# Side-chain chemistry of a minibinder against a molybdopterin-binding protein

The site on this molybdopterin-binding protein from Cytophagales posed a mixed chemical problem. An exposed strand offered backbone hydrogen bonds, while nearby loops placed acidic and basic side chains close together. A 76-residue minibinder had to accommodate both. All structures and binding changes described here were computed, and none was measured.

Target sequence: MKQKLFSIILMSLSLMTYAQQTQTKNFSVSGKVKTEMQIDQTSLLNHPAIAIGDVVITNHLGEKKSTAKNVKGVLIREVLTTVTPDCENPREYSEYYLVFKAIDGYTVVFSWNELFNSTVGDQAYFVVEKDGKSIQDLNESISILVPTDERTGRRYLKNLTTITVGRAQ

Starting binder sequence: LEAEIEDDELTVTVENDSDETLTVTVQYRKLKETYTVEPGETLVAFFDLHGGTDITITITNEGGDTFEKTLYNPDN

Computed backbone of the complex, before any changes:
């Protein structure tokens, strides 16, 4: 009797369950490209990590919502250097755009020129470290930040699943 | 049921003090995540959300009785 009671008490004391939302560990690049590919979380770490510092995340009015602390990122354009639009002449690249989509359907769009031919692309990052955690330990998994945006929350996409390259025709 | 949002992070805590299994759903944007919470268990679940996101949390017992809580993660 005492052993059964002791066992029952031990079982009831240990019933905590932790869960997280579904995490993305890689994303695809597809659409109007010469070669479709998959990019995983660990391959982002093969690129130079840039210390960005603290990034204020704003709402649509420019008001502070939060601060991402001690951010490190890798340049999106460097990660995507192997992505080539499906045309033969680079003069046609101005017609292309990239649709970033999160697992929950949140969507952010860049033009090709914005990422590869403008100062926006100089500071558009995949996040590899934030709030003292490396990307492997971040609940939001693969995310992007553009710290120079006037409303930084607008392009703060988390749990990236796909980049679809389109062409304005 | 306790549910809080801070810095785009939703934390959902469900303590099941009943003798029934509870079904918990967390729905936001295009996602619906479902959990079961056994008698005597406490679920703690974490979600990183985008701005402008409505969240619906439901708890359903074995008899089909449903409790619902809604939250809003403000627009970015």
């Amino acid at each position: 009797m005492k052993q059964k009671l002791f066992s029952i008490i031990l079982m009831s004391l240990s019933l905590m369950t932790y869960a997280q939302q579904t995490q993305t560990k890689n994303f695809s690049v597809s659409g109007k490209v010469k070669t479709e590919m998959q990019i995983d979380q660990t391959s982002l770490l093969n690129h130079p990590a840039i210390a960005i510092g603290d990034v204020v995340i704003t709402n649509h009015l420019g008001e502070k919502k939060s601060t991402a602390k001690n951010v490190k990122g890798v340049l999106i354009r460097e990660v995507l250097t192997t992505v080539t639009p499906d045309c033969e002449n680079p003069r046609e690249y101005s017609e292309y755009y990239l649709v970033f989509k999160a697992i929950d359907g949140y969507t952010v769009v860049f033009s090709w020129n914005e990422l590869f031919n403008s100062t926006v692309g100089d500071q558009a990052y995949f996040v590899v470290e934030k709030d003292g955690k490396s990307i492997q330990d971040l609940n939001e998994s693969i995310s992007i930040l553009v710290p120079t945006d006037e409303r930084t929350g607008r392009r703060y996409l988390k749990n990236l699943t796909t980049i679809t390259v389109g062409r304005a025709q | 049921l306790e549910a809080e949002i801070e810095d785009d992070e939703l934390t959902v805590t469900v303590e099941n003090d009943s003798d029934e299994t509870l079904t918990v759903t967390v729905q936001y944007r295009k996602l619906k995540e479902t959990y079961t919470v056994e008698p005597g268990e406490t679920l703690v679940a974490f979600f990183d959300l985008h701005g402008g996101t409505d969240i619906t949390i439901t708890i359903t017992n074995e008899g089909g009785d449903t409790f619902e809580k809604t939250l809003y993660n403000p627009d970015n």

The binder's fifth strand paired with target residues Leu15 to Gln21, and its loops reached target Lys65, Asp104 and Lys158. Each trial was compared with the baseline, the best design up to that point. Substituted residues belong to the binder, and the partners they touch belong to the target.

## Polar contacts around the paired strands

Trial 1 made E33D in the fourth strand, where Glu33 had packed against Gln21 and hydrogen-bonded to the side chain and backbone of Thr22. The variant was predicted to bind about as strongly as the baseline and was not kept. Asp33 made the same hydrogen bonds, suggesting that a shorter carboxylate could still reach.

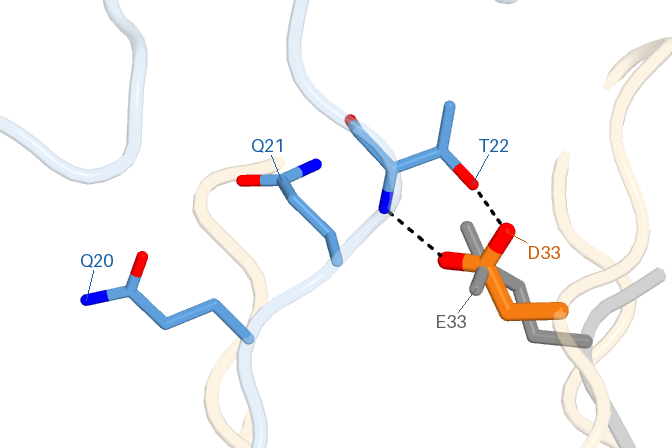
E33D near target Gln21 and Thr22, with the old side chain gray, the new one orange and target residues blue. The close-ups each come from a single predicted structure, whose polar contacts are dashed; the text goes by what most predictions agree on, which may be fewer bonds.

Trial 2 combined K30E and D48N. Loop residue Lys30 had bonded to the Asp104 backbone but lay near the like-charged Lys101, while Asp48, in the pairing strand, lay near the like-charged Glu140. With these substitutions the modelled interaction was reinforced, and the variant became the baseline. Glu30 formed a salt bridge with Lys101, and Asn48 hydrogen-bonded to the Glu140 backbone. Relief of charge repulsion probably helped, although neither substitution could be credited separately.

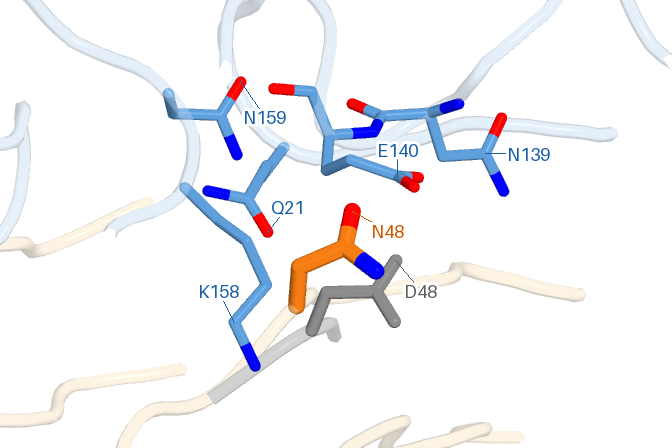
D48N near target Gln21, Asn139, Glu140 and Lys158.

Trial 3 introduced E30R and L43E. Glu30 had held the Lys101 salt bridge, and Leu43, in the pairing strand, had only grazed Thr17 and Ala19. The pair greatly weakened predicted binding. Glu43 gained a hydrogen bond to Thr17, but the salt bridge disappeared, as did binder Tyr35's contact with Ala19. Restoring a positive charge at position 30 may have contributed, as may placing a carboxylate beside the nonpolar Ala19.

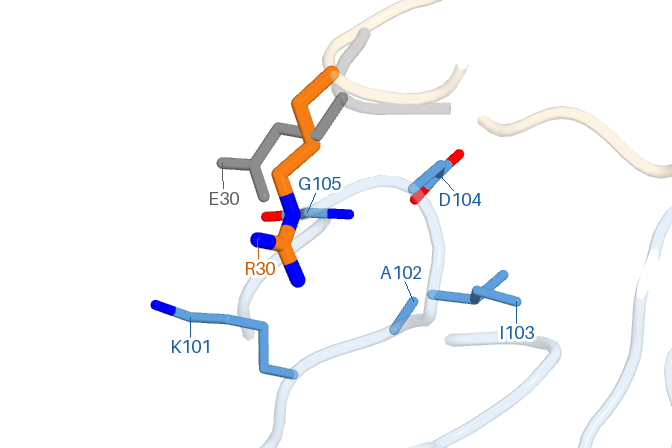
E30R near target Lys101, Asp104 and Gly105.

Trial 4 paired E33L with N73W. Glu33 had hydrogen-bonded to Thr22, and Asn73, in the seventh strand, had scarcely reached Lys65. These substitutions yielded a much looser predicted binder, with no reliable placement on the target. Leucine's side chain cannot hydrogen-bond and tryptophan adds considerable bulk, so either could have been responsible.

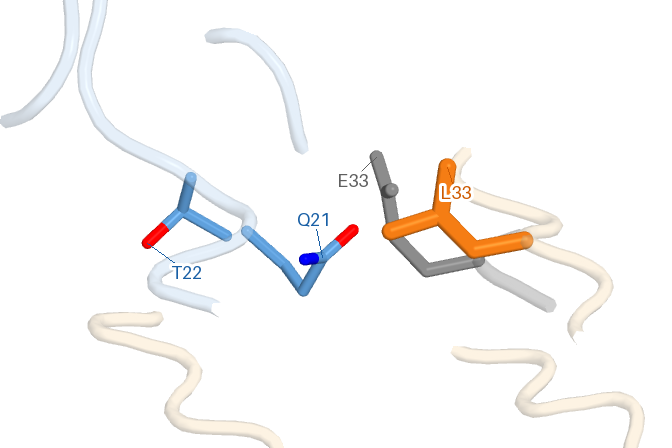
E33L near target Gln21 and Thr22.

Trial 5 made F47M and H50F. Phe47, in the pairing strand, had rested on Gln21. Loop residue His50 had hydrogen-bonded to Asp104 and the Lys158 backbone while packing against Tyr106 and Lys158. The variant fell far short of the baseline in the prediction, and its binding mode was uncertain. Phenylalanine lacks histidine's ring nitrogens, a plausible liability among these polar partners, though Met47 could not be excluded as a cause.

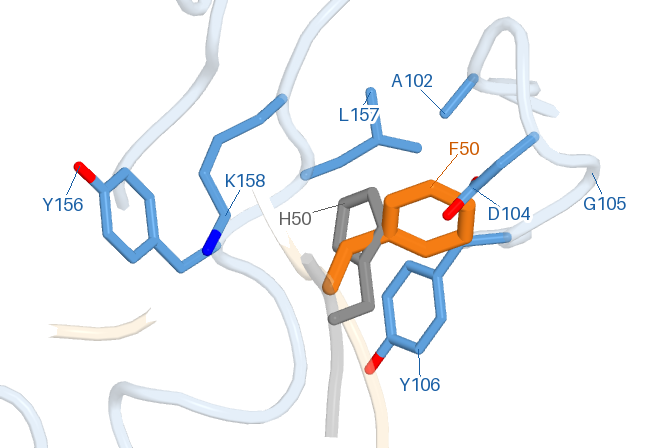
H50F near target Asp104, Tyr106 and Lys158, with the variant overlaid on the earlier design's pose.

Trial 6 combined E33Q and V44G. Glu33 had engaged Thr22, while Val44 had made backbone hydrogen bonds with Thr17 and Ala19 and packed against Tyr18. The prediction indicated a far less potent binder. It docked differently, with Gln33 bonding to Asn139 and Asn159 and Gly44 just brushing Ser66. Flexible glycine may have destabilized the pairing strand, but the lost charge at position 33 could also have mattered.

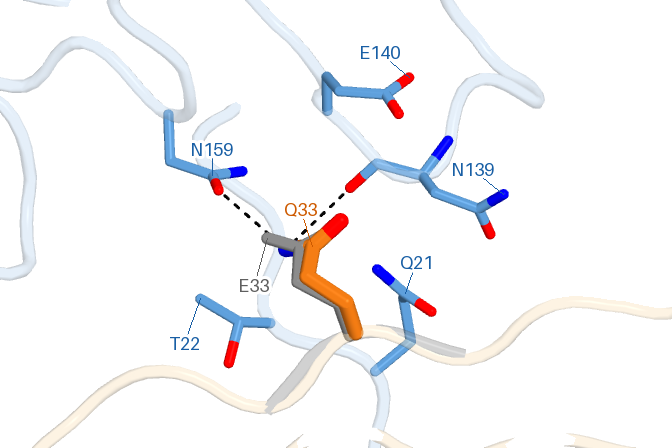
E33Q with target Gln21, Thr22, Asn139 and Asn159, with the old binder overlaid on the new pose.

## The pairing strand

Trial 7 made F47H, replacing the ring that had lain against Gln21. The variant was predicted to bind about as strongly as the baseline and was set aside. His47 also packed against Gln21, so this contact apparently tolerated a more polar ring.

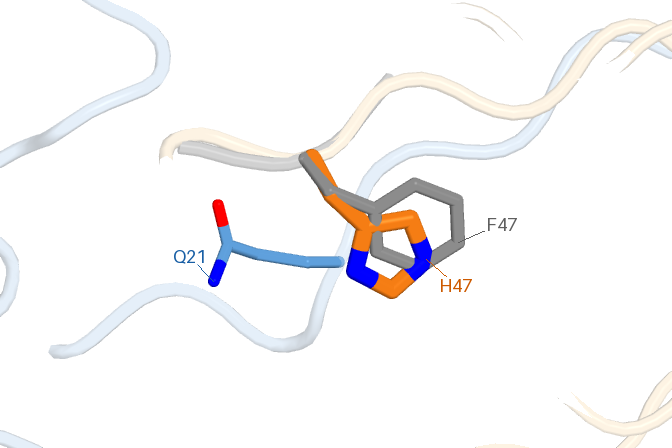
F47H beside target Gln21.

Trial 8 made L43F, where Leu43 had made only marginal contact with Thr17 and Ala19. The computed interaction was essentially undisturbed, and the baseline stood. Phe43 packed against both residues, and binder Asn76 gained a hydrogen bond to Tyr106. There was evidently room for a ring, but the added contacts brought no clear benefit.

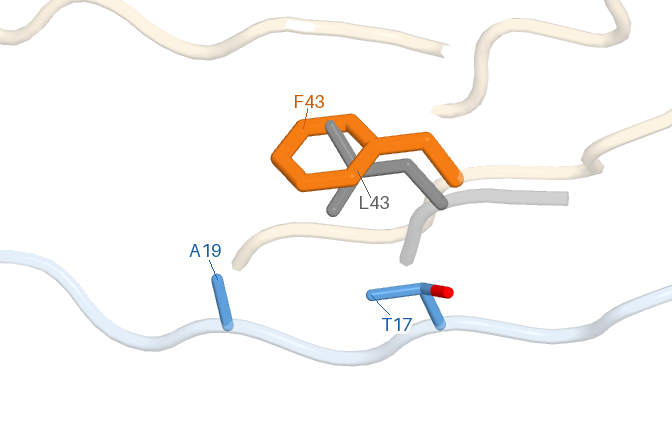
L43F beside target Thr17 and Ala19.

Trial 9 made F46P. Phe46 had packed against Tyr18 and formed backbone hydrogen bonds with Ala19 and Gln21. The substitution weakened predicted binding. Pro46 lost these interactions and only skimmed Ala19, Gln21 and Asn139. Proline has no backbone NH to donate, so it probably interrupted the pairing as well as removing the aromatic contact.

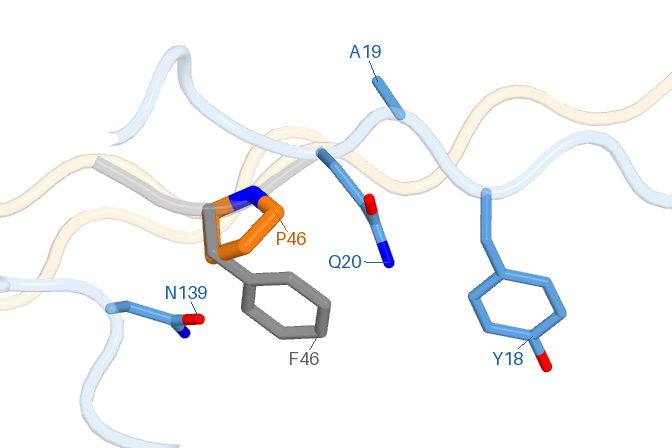
F46P near target Tyr18, Ala19 and Asn139.

## The loops, C-terminus and strand flanks

Trial 10 introduced R29K and N76D. Loop residue Arg29 had packed against Asp104 and Tyr106, and the terminal Asn76 had hydrogen-bonded to Lys65 and the backbones of His60 and Gly153. The result was a much looser predicted binder for which no dependable pose emerged. Both changes look conservative, yet lysine lacks arginine's flat guanidinium group and aspartate lacks asparagine's side-chain donor. Either loss might have mattered.

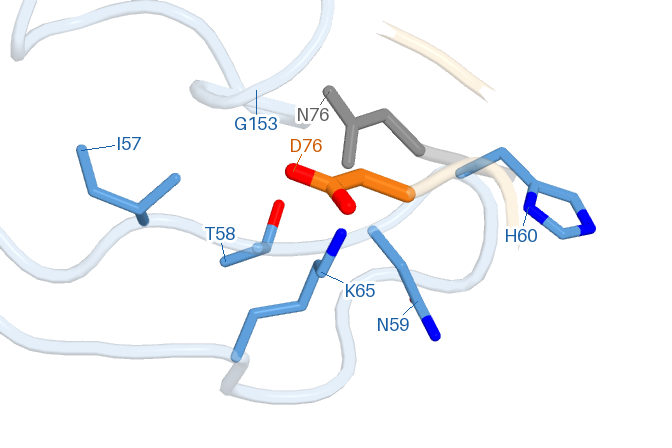
N76D near target His60, Lys65 and Gly153, with the variant overlaid on the earlier design's pose.

Trial 11 made G40S and L43I in the pairing strand. Gly40 had lightly touched Met11 and Leu15, as Leu43 had Thr17 and Ala19. The variant underperformed the baseline by a wide predicted margin. It adopted another pose, in which neither new residue kept a consistent target contact. Such faint original contacts did not explain the loss, though Gly40 may have permitted a backbone shape that serine disfavors.

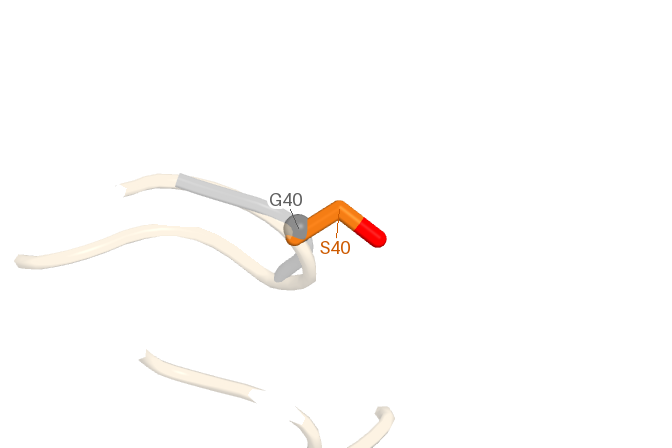
G40S, with the old binder overlaid on the new pose and no target residue near enough to draw.

Trial 12 combined F46M and H50M. Phe46 had packed against Tyr18, and His50 had hydrogen-bonded to Asp104 and Lys158. Together the substitutions were predicted to render the binder much less potent. Met46 kept the backbone pairing but lost Tyr18, while Met50 packed against Tyr106, Leu157 and Lys158 without hydrogen bonds. As in trial 5, a nonpolar residue at position 50 accompanied a large loss, but the missing ring at position 46 could have shared the blame.

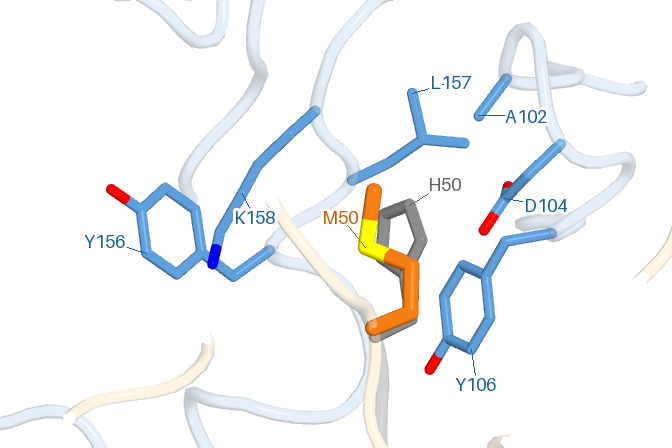
H50M near target Asp104, Tyr106, Leu157 and Lys158.

## The surfaces facing Gln21, Glu140 and Ser66

Trial 13 made F47L, where Phe47 had packed against Gln21. The variant was predicted to bind more strongly and became the baseline. Leu47 kept that contact, while binder Asn48 gained hydrogen bonds to Glu140 and Lys158 and binder His50 gained packing against Leu157. The smaller aliphatic side chain may have let these neighbors settle more favorably. Binder Tyr28's hydrogen bond to Gln21 and Glu30's salt bridge were lost, so neither appeared essential.

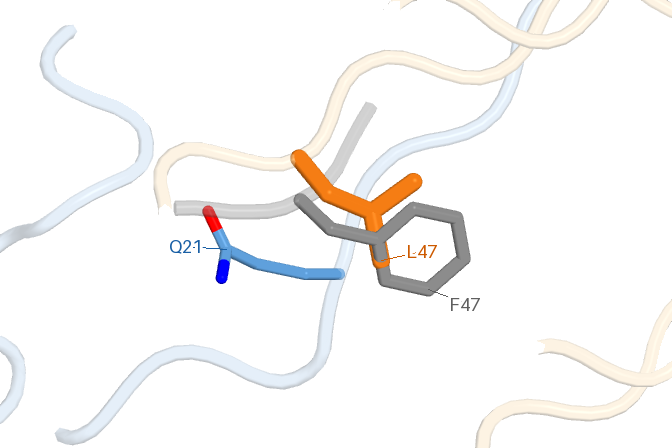
F47L beside target Gln21.

Trial 14 paired D7S with N48H. Loop residue Asp7 had packed against Ser66, and Asn48 had hydrogen-bonded to both Glu140 and Lys158. With these changes the modelled interaction was undermined. Ser7 bonded to the Lys65 backbone, but His48 kept the Glu140 bond without the one to Lys158, and binder Glu9 lost its bond to Asn139. An amide may bridge the opposite charges better, although the effect of Ser7 was not isolated.

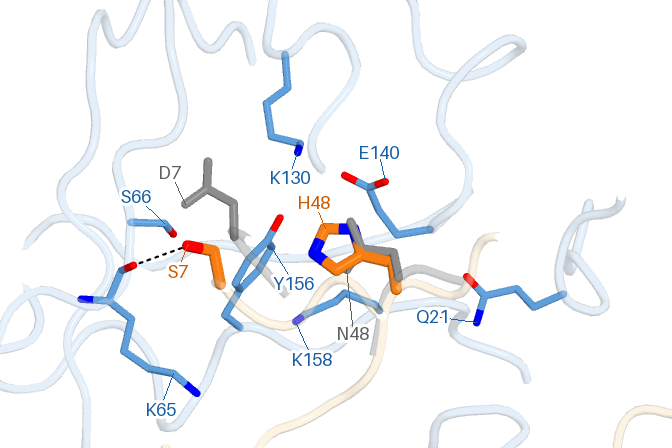
N48H and D7S with target Glu140, Lys158, Lys65 and Ser66.

Trial 15 made L47F and N48Y. Leu47 had lain against Gln21, and Asn48 had bridged Glu140 and Lys158. The pair sharply weakened predicted binding. Tyr48 bonded to Asn139 instead and no longer touched Lys158, while the Glu30 salt bridge and Tyr28's bond to Gln21 returned. Restoring Phe47 undid the gain of trial 13, and tyrosine was probably too large to serve as the bridge.

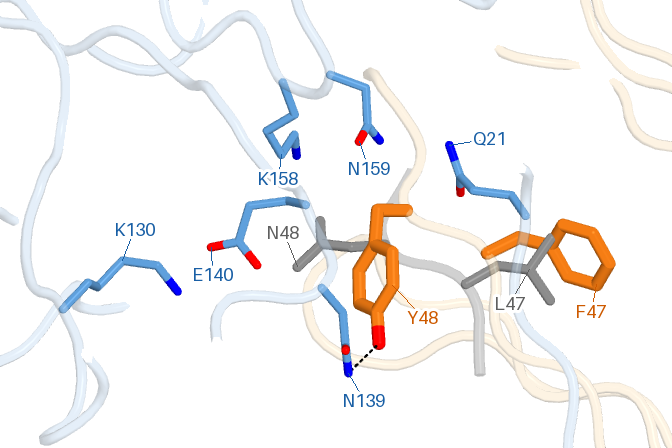
N48Y and L47F with target Gln21, Asn139, Glu140 and Lys158.

Trial 16 combined D7N and Y35K. Asp7 had packed against Ser66, and Tyr35, in the fourth strand, against Ala19. The substitutions yielded a looser predicted binder and were not kept. Asn7 retained its contact, but Lys35 hardly reached Ala19, and binder Glu33 and Ala45 also lost packing against the target. The tyrosine ring may have supported this patch, though the lost charge at position 7 could also have counted.

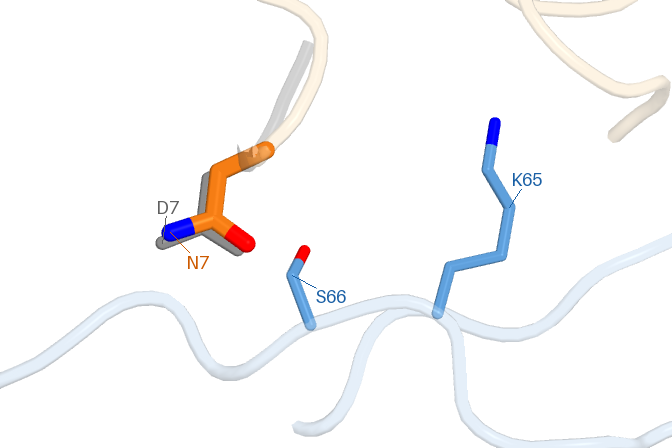
D7N near target Lys65 and Ser66.

## What the target wants from a binder

The best design came from trial 13 and carried K30E, F47L and D48N. Its interface was modelled with confidence, and it was predicted to bind far better than the starting design.

Final binder sequence: LEAEIEDDELTVTVENDSDETLTVTVQYRELKETYTVEPGETLVAFLNLHGGTDITITITNEGGDTFEKTLYNPDN

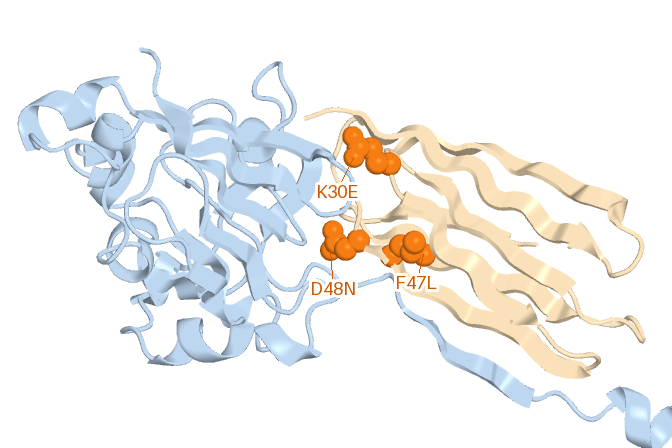
The final complex, with the target pale blue, the binder pale orange and side chains that differ from the start as orange spheres.

The predictions favored intact backbone pairing through binder positions 42, 44 and 46, with Val44 and Phe46 against target Tyr18. They favored leucine at 47 against Gln21, a small neutral amide at 48 between Glu140 and Lys158, and a hydrogen-bonding histidine at 50 beside Asp104. An acidic residue suited position 30 near Lys101, either carboxylate suited position 33 at Thr22, and position 43 accepted leucine or phenylalanine.

The predictions disfavored proline at 46 and, on evidence from paired substitutions only, glycine at 44, nonpolar residues at 50, rings at 48 and like charges facing target Lys101 or Glu140. With the same reservation, they favored leaving binder Asp7, Arg29, Tyr35, Gly40 and Asn76 in place.